The target, a UPF0033 domain-containing protein (possibly a single domain of it): MAEIKFVSGMRADATEDVVFRMCPMHLMRTEDRMKELEKGQILEVITDYEGSLNDIPEWCRKTGNELIGVDDSGEFFKFYIRKTSD

The starting binder, a 120-residue nanobody: QVQLQESGGGLVQAGGSLRLSCAASGSISSFDAMGWYRQAPGKQRELVAHSYIGGVTIYADSVKGRFTISRDNAKNTVYLQMNSLKPEDTAVYYCNAQHFLPGGRREQYWGQGTQVTVSS

The predicted pose of the binder on its target:
């Protein structure tokens, strides 16, 4: 059961829009986009898929990247992930 | 129609605890998310916590570790246990409930608010 920090007004180095993407495509696109980033950079992932509230924290744990938090105050979820592994 | 009825607010000394409750009634029998926002005088309304039907919880950093959100789906009720209260927590607390619609749209419903005052 995940407990996620709320963030707002966060800047990101890149944005990956996966609105309307089904499992597992939202994670596949996140992984591909993360490969383009340098360690320490922040990826914003935008999704309408509520399952991402479970999938993204788990993906971060498995890959060793840091989940900074989520902005769930708007129409879509915006996740902020810091690249901390290769 | 959907109605959200908050209860549990009041005056408490710093370091104390309060438990807020919000019961939903009306045409929607379950919500995808329920939660709490607060607004202090002269400040913008801010998220306190959300609880999603799948069990995920989201907390503002300022309340993490002190507040606990929970739901009773059978009663269509959300709770906020507020421990270690500080004067900075003084605000009107609003219950929020969300029903997710196709195309990524969300319907939101709000309670009238309950005052929480924390004295030093």
């Amino acid at each position: 059961m995940a407990e996620i920090k709320f963030v707002s007004g966060m800047r990101a180095d890149a944005t990956e829009d996966v609105v309307f993407r089904m499992c597992p495509m939202h994670l596949m696109r996140t992984e591909d986009r993360m490969k383009e980033l340098e360690k320490g950079q922040i990826l914003e992932v935008i999704t309408d898929y509520e399952g991402s509230l479970n999938d993204i924290p788990e993906w971060c744990r498995k890959t060793g990247n840091e989940l900074i938090g989520v902005d769930d105050s708007g129409e879509f979820f915006k996740f902020y992930i810091r690249k901390t592994s290769d | 129609q959907v109605q959200l009825q908050e209860s549990g607010g009041g005056l408490v000394q710093a370091g104390g605890s309060l438990r807020l409750s919000c019961a939903a009634s009306g045409s929607i029998s379950s919500f995808d998310a329920m939660g709490w926002y607060r607004q202090a005088p002269g400040k913008q309304r801010e998220l306190v916590a959300h609880s999603y039907i799948g069990g995920v919880t989201i907390y503002a950093d300022s309340v993490k570790g002190r507040f606990t959100i929970s739901r009773d789906n059978a009663k269509n009720t959300v709770y906020l246990q507020m421990n270690s209260l500080k004067p900075e927590d003084t605000a009107v607390y609003y219950c929020n409930a969300q029903h997710f619609l196709p195309g990524g749209r969300r319907e939101q419903y709000w309670g009238q608010g309950t005052q929480v005052t924390v004295s030093s």

The site comprised the target's N-terminal stretch from M1 to F6, a hydrophobic surface including L53, V70 and F77, and the acidic D48, E50 and D72. The nanobody's CDR2 paired backbone to backbone with the N-terminal stretch, while CDR3 lay against E50 and F77. Residues are numbered sequentially along each chain, not by an antibody scheme.

Every structure here was predicted, and every verdict on binding was computed from those structures rather than measured. Each mutant was made from, and compared with, the best design so far, called the incumbent.

## Mutant 1: G103R

The binder's G103, in CDR3, only grazed target F20. With arginine there, the mutant was predicted to fall behind the incumbent. No reliable pose emerged, so contacts could not explain the loss.

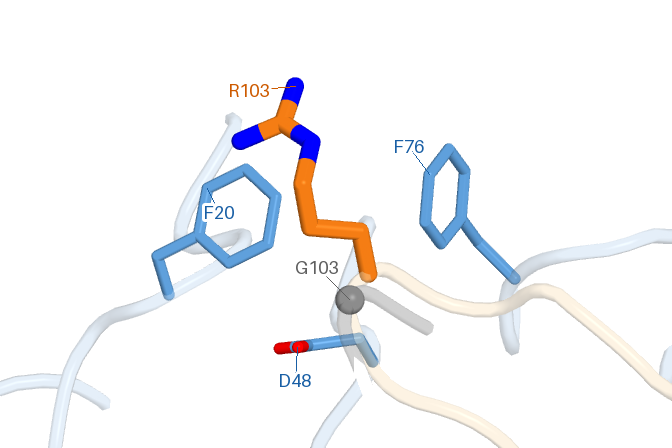
G103R overlaid on the incumbent's pose near target F20, D48 and F76, with the old side chain gray, the new one orange and target residues blue. In every panel, a dashed line is a polar contact in that particular model; the text follows the consensus of the predictions, so the two can differ.

## Mutant 2: F100Y

The CDR3 residue F100 packed against target E50. Adding a hydroxyl to its ring weakened predicted binding. The mutant's placement was uncertain, but a longer, rigid side chain may have been hard to fit beside the glutamate.

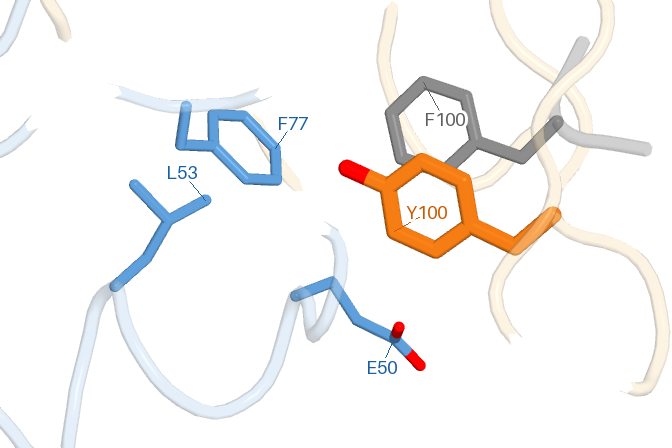
F100Y with target E50, L53 and F77.

## Mutant 3: H99T

The neighbouring binder residue, H99, had no lasting contact with the target. When threonine was introduced, modelled binding was essentially unchanged. T99 made no steady contact either, which probably explains the tolerance. The binder's D32 no longer sat close to the like charge of target E50, but this brought no evident gain.

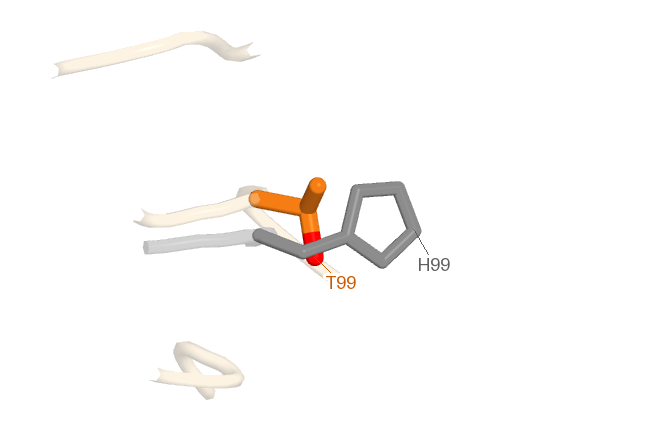
H99T, with no target residue near enough to draw.

## Mutant 4: G55S

G55, in CDR2, brushed target M1 and A2. The serine mutant came out behind the incumbent in the prediction and had no dependable pose. Glycine can adopt backbone angles that strain other residues, and the loop may have needed that freedom.

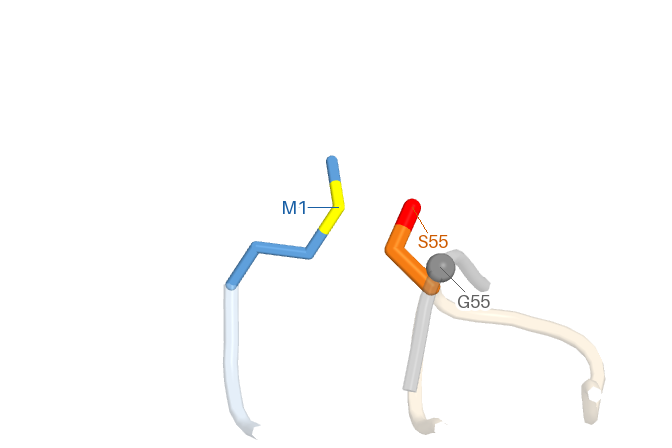
G55S overlaid on the incumbent's pose, with target M1.

## Mutant 5: Y52K

The CDR2 residue Y52 packed on target E50, L53 and F77 and hydrogen-bonded to D72. Replacing it with lysine reduced computed binding, and the complex could not be modelled with confidence. Although a positive charge might seem suited to the nearby acids, a flexible chain probably could not replace the ring's packing.

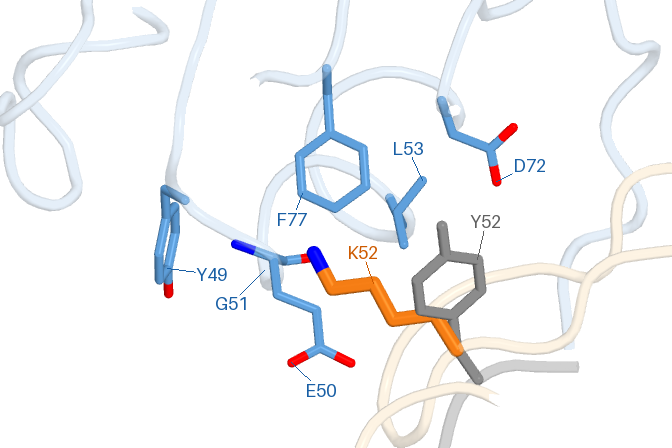
Y52K overlaid on the incumbent's pose, with target Y49, E50, G51, L53, D72 and F77.

## Mutant 6: Y59W

The binder's Y59, in CDR2, rested on target E3 and formed backbone hydrogen bonds with I4 and F6. When tryptophan took its place, predicted binding improved, and this mutant became the incumbent.

W59 kept those contacts and added a hydrogen bond to E3. The indole ring probably suited the glutamate because it offers both a broad packing face and an NH donor. Elsewhere, binder R106 gained a hydrogen bond to the backbone of target G74.

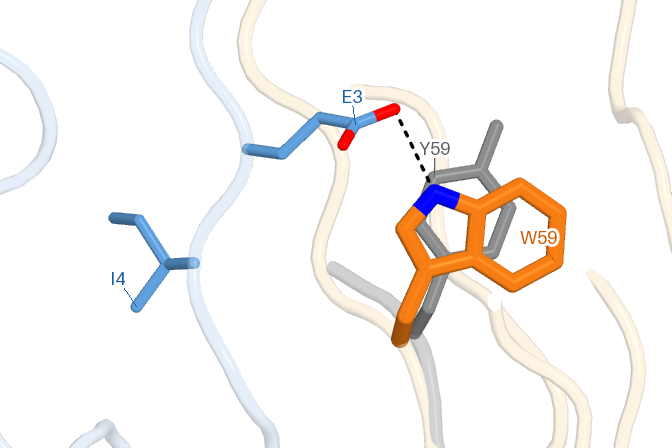
Y59W with target E3 and I4.

## Mutant 7: Y52W

In the new incumbent, binder Y52 packed on target L53 and F77 and hydrogen-bonded to D72. The tryptophan mutant was expected to trail it. W52 retained these interactions and also packed on D72, so lost contacts did not explain the result. The larger ring may simply have fitted less comfortably.

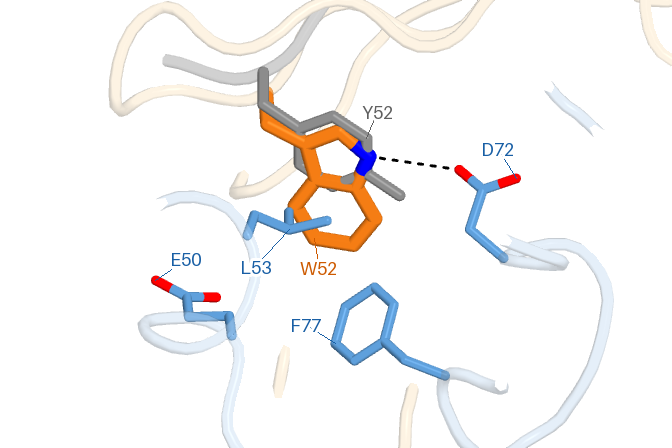
Y52W with target E50, L53, D72 and F77.

## Mutant 8: R106T

R106, in CDR3, hydrogen-bonded to the backbone of target D72 and G74 and packed on F77. Threonine sharply weakened predicted binding and left no credible pose. Arginine can lie along an aromatic ring while its tip donates hydrogen bonds to backbone carbonyls, and threonine was probably too short for either task.

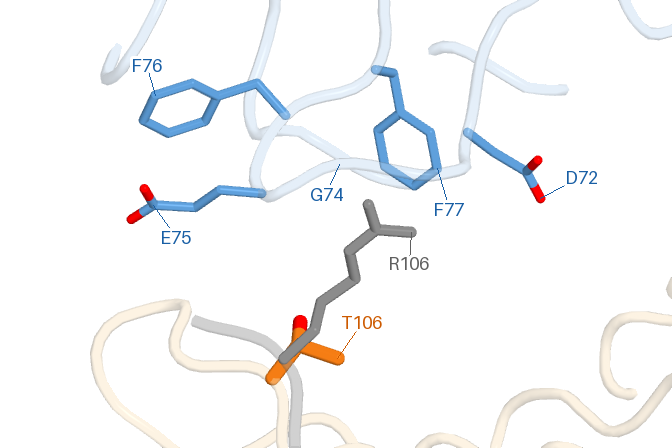
R106T overlaid on the incumbent's pose, with target D72, G74, E75, F76 and F77.

## Mutant 9: Y52A

This edit cut away the binder ring that lay on target L53 and F77, along with the hydroxyl that could bond to D72. With alanine in place, computed binding was far weaker and the pose was unresolved. Taken with the lysine and tryptophan mutants, this suggested a need for tyrosine's particular combination of size, flatness and polar tip.

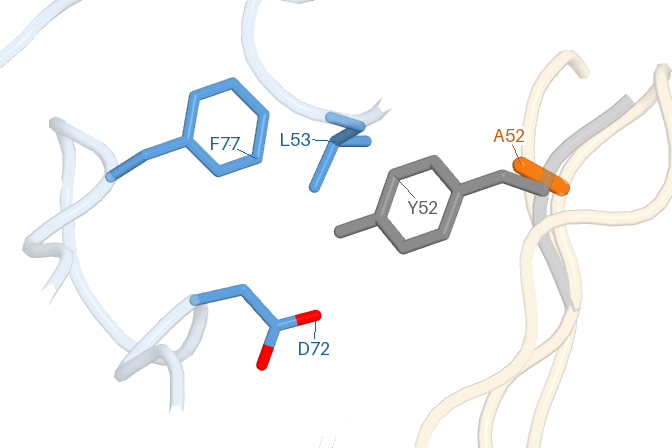
Y52A overlaid on the incumbent's pose, with target L53, D72 and F77.

## Mutant 10: F100M

Binder F100 still packed against target E50. The methionine mutant was predicted to come out ahead and became the incumbent, carrying Y59W+F100M.

M100 only skimmed target D48 and E50, while binder Y52 regained its packing on E50. A slimmer, flexible side chain may have let the neighbouring residues settle, which would also fit the earlier loss with the bulkier tyrosine.

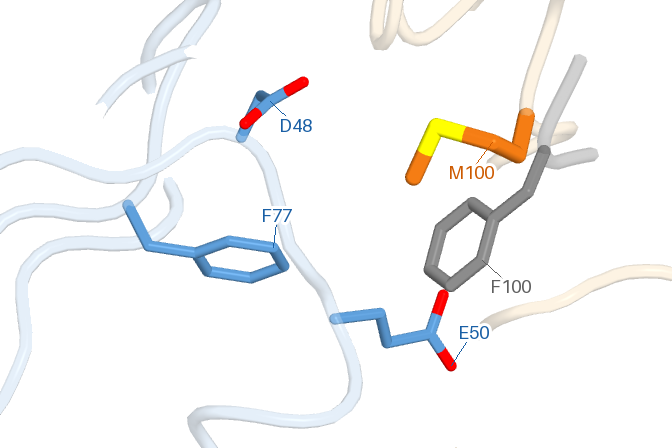
F100M with target D48, E50 and F77.

## Mutant 11: G103R

In this background, binder G103 lightly touched target F20 and D48. Arginine greatly reduced modelled binding. Again there was no trustworthy pose to show why, and the nearby aspartate offered no apparent benefit to the added positive charge.

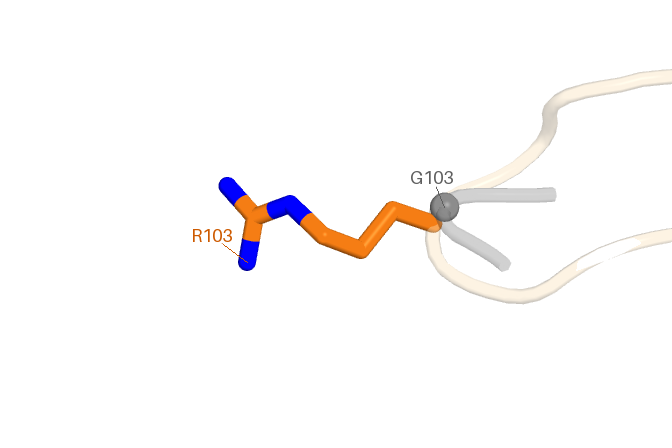
G103R overlaid on the incumbent's pose, with no target residue near enough to draw.

## Mutant 12: D32N

The CDR1 residue D32 held its negative charge close to that of target E50. When asparagine was substituted, predicted binding improved, and the incumbent became D32N+Y59W+F100M.

N32 hydrogen-bonded to E50. An amide of nearly the same shape as the carboxylate had apparently turned a repulsion into an attraction. The new bond may have mattered in its own right, since merely parting the charges in the H99T mutant had not helped.

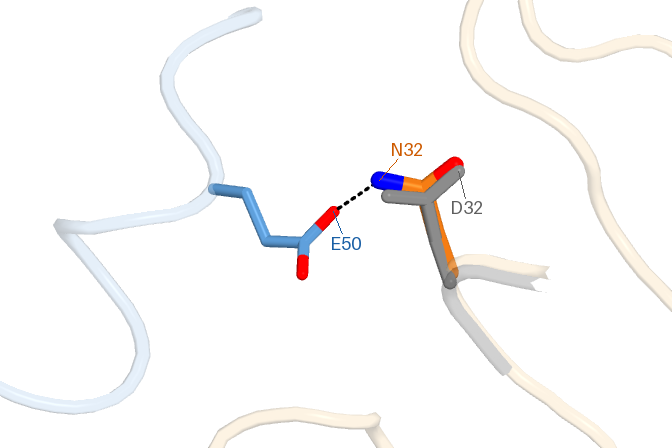
D32N with target E50.

## Mutant 13: R106V

Binder R106 continued to pack on target F77 and bond to the backbone of D72 and G74. The valine mutant fell far behind in the prediction, with no convincing placement. Like threonine, valine is short and branched, and its hydrophobicity presumably could not make up for the lost reach and hydrogen bonds.

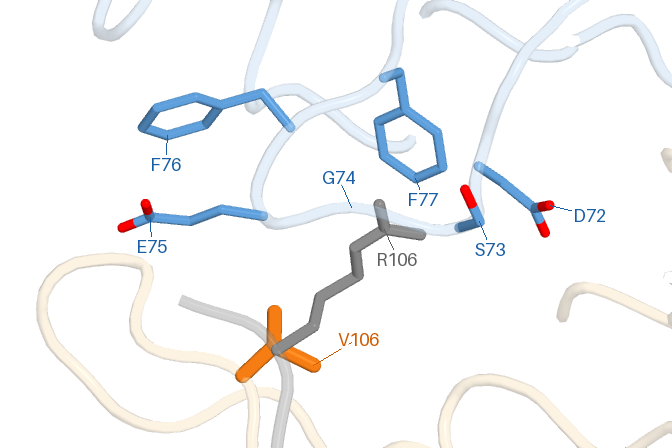
R106V overlaid on the incumbent's pose, with target D72, S73, G74, E75, F76 and F77.

## Mutant 14: G103R

Binder G103 now grazed only target F20. This time arginine left computed binding about the same, and the incumbent stayed. R103 made glancing contact with target F20 and D48, and binder N32 gained packing on E50.

Only D32N distinguished this mutant from mutant 11, so the cost of arginine seemed to depend on the background, though the contacts did not show how.

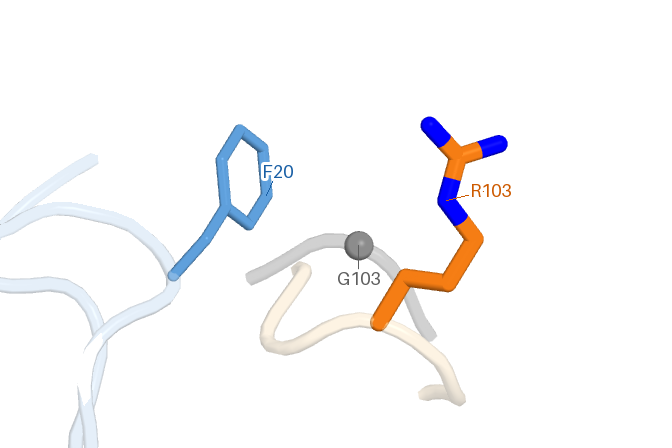
G103R with target F20.

## Mutant 15: W59Y

Binder W59 packed on and hydrogen-bonded to target E3, alongside its backbone pairing with I4 and F6. When tyrosine was restored, predicted binding weakened. The packing and pairing survived, and binder I58 gained packing on target I4, but the hydrogen bond to E3 disappeared. The reversal supported that bond as the likely source of tryptophan's advantage.

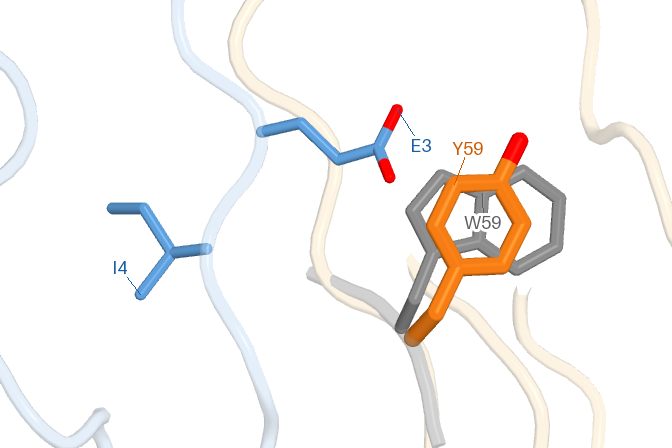
W59Y with target E3 and I4.

## Mutant 16: V56N

V56, in CDR2, packed on target I4 and L53. The asparagine mutant was predicted to finish level with the incumbent and was not carried forward. N56 kept the L53 contact, lost I4, and hydrogen-bonded to target N54 and the backbone of A2. The polar gains probably offset the lost hydrophobic packing.

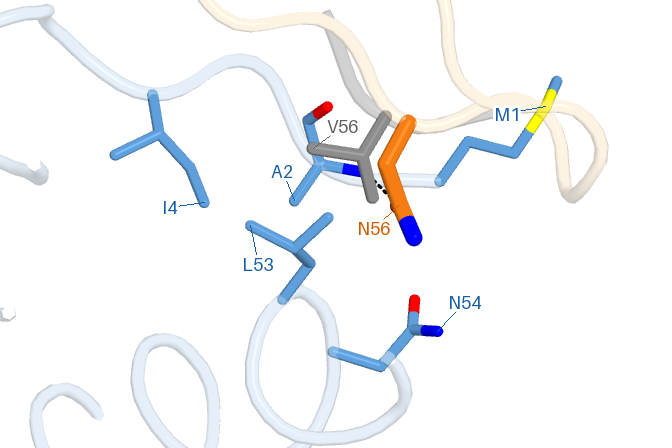
V56N with target M1, A2, I4, L53 and N54.

## Mutant 17: I53L

The binder's I53, in CDR2, made only marginal contact with target E50. Leucine left expected binding essentially unchanged, and the incumbent was retained. The new side chain had no steady target contact, as might be expected of a peripheral position. Binder D61 formed a salt bridge with target K5, without any evident net benefit.

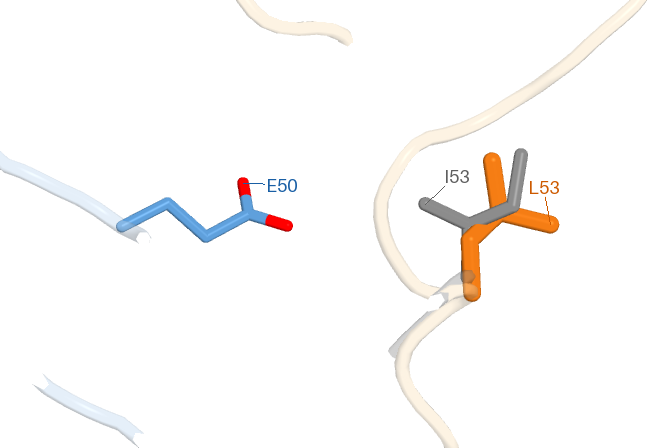
I53L with target E50.

## The final design

The best design carried D32N+Y59W+F100M. It was predicted to bind far better than the starting nanobody, although its modelled interface was only moderately confident.

Its sequence: QVQLQESGGGLVQAGGSLRLSCAASGSISSFNAMGWYRQAPGKQRELVAHSYIGGVTIWADSVKGRFTISRDNAKNTVYLQMNSLKPEDTAVYYCNAQHMLPGGRREQYWGQGTQVTVSS

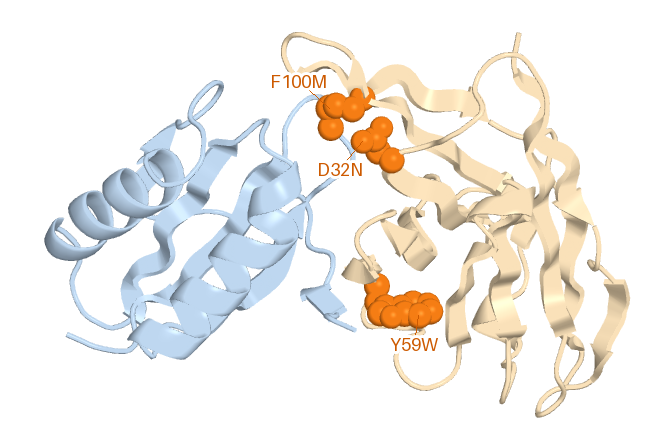
The final complex, with the target pale blue, the binder pale orange and the side chains that differ from the start as orange spheres.

## What the target wants

The predictions favored a binder whose T57 and W59 paired with the backbone of target A2, I4 and F6. Binder L47 and I58 covered target F6, and H50 bonded to target D72, though these residues were never varied.

The side chains that seemed to carry the interface combined packing with hydrogen bonding: tyrosine at binder position 52 for target L53, F77 and D72, arginine at 106 for F77 and the D72–G74 backbone, and tryptophan at 59 for E3. Near target E50, the models preferred a neutral amide at binder position 32 and flexible methionine at 100. Binder positions 53, 56 and 99 tolerated the replacements tried.

The predictions argued against a negative charge facing target E50, aromatic bulk at binder position 100, shortening R106, replacing Y52, and serine in place of G55. Despite the acidic site, added positive charge at binder positions 52 and 103 never improved predicted binding.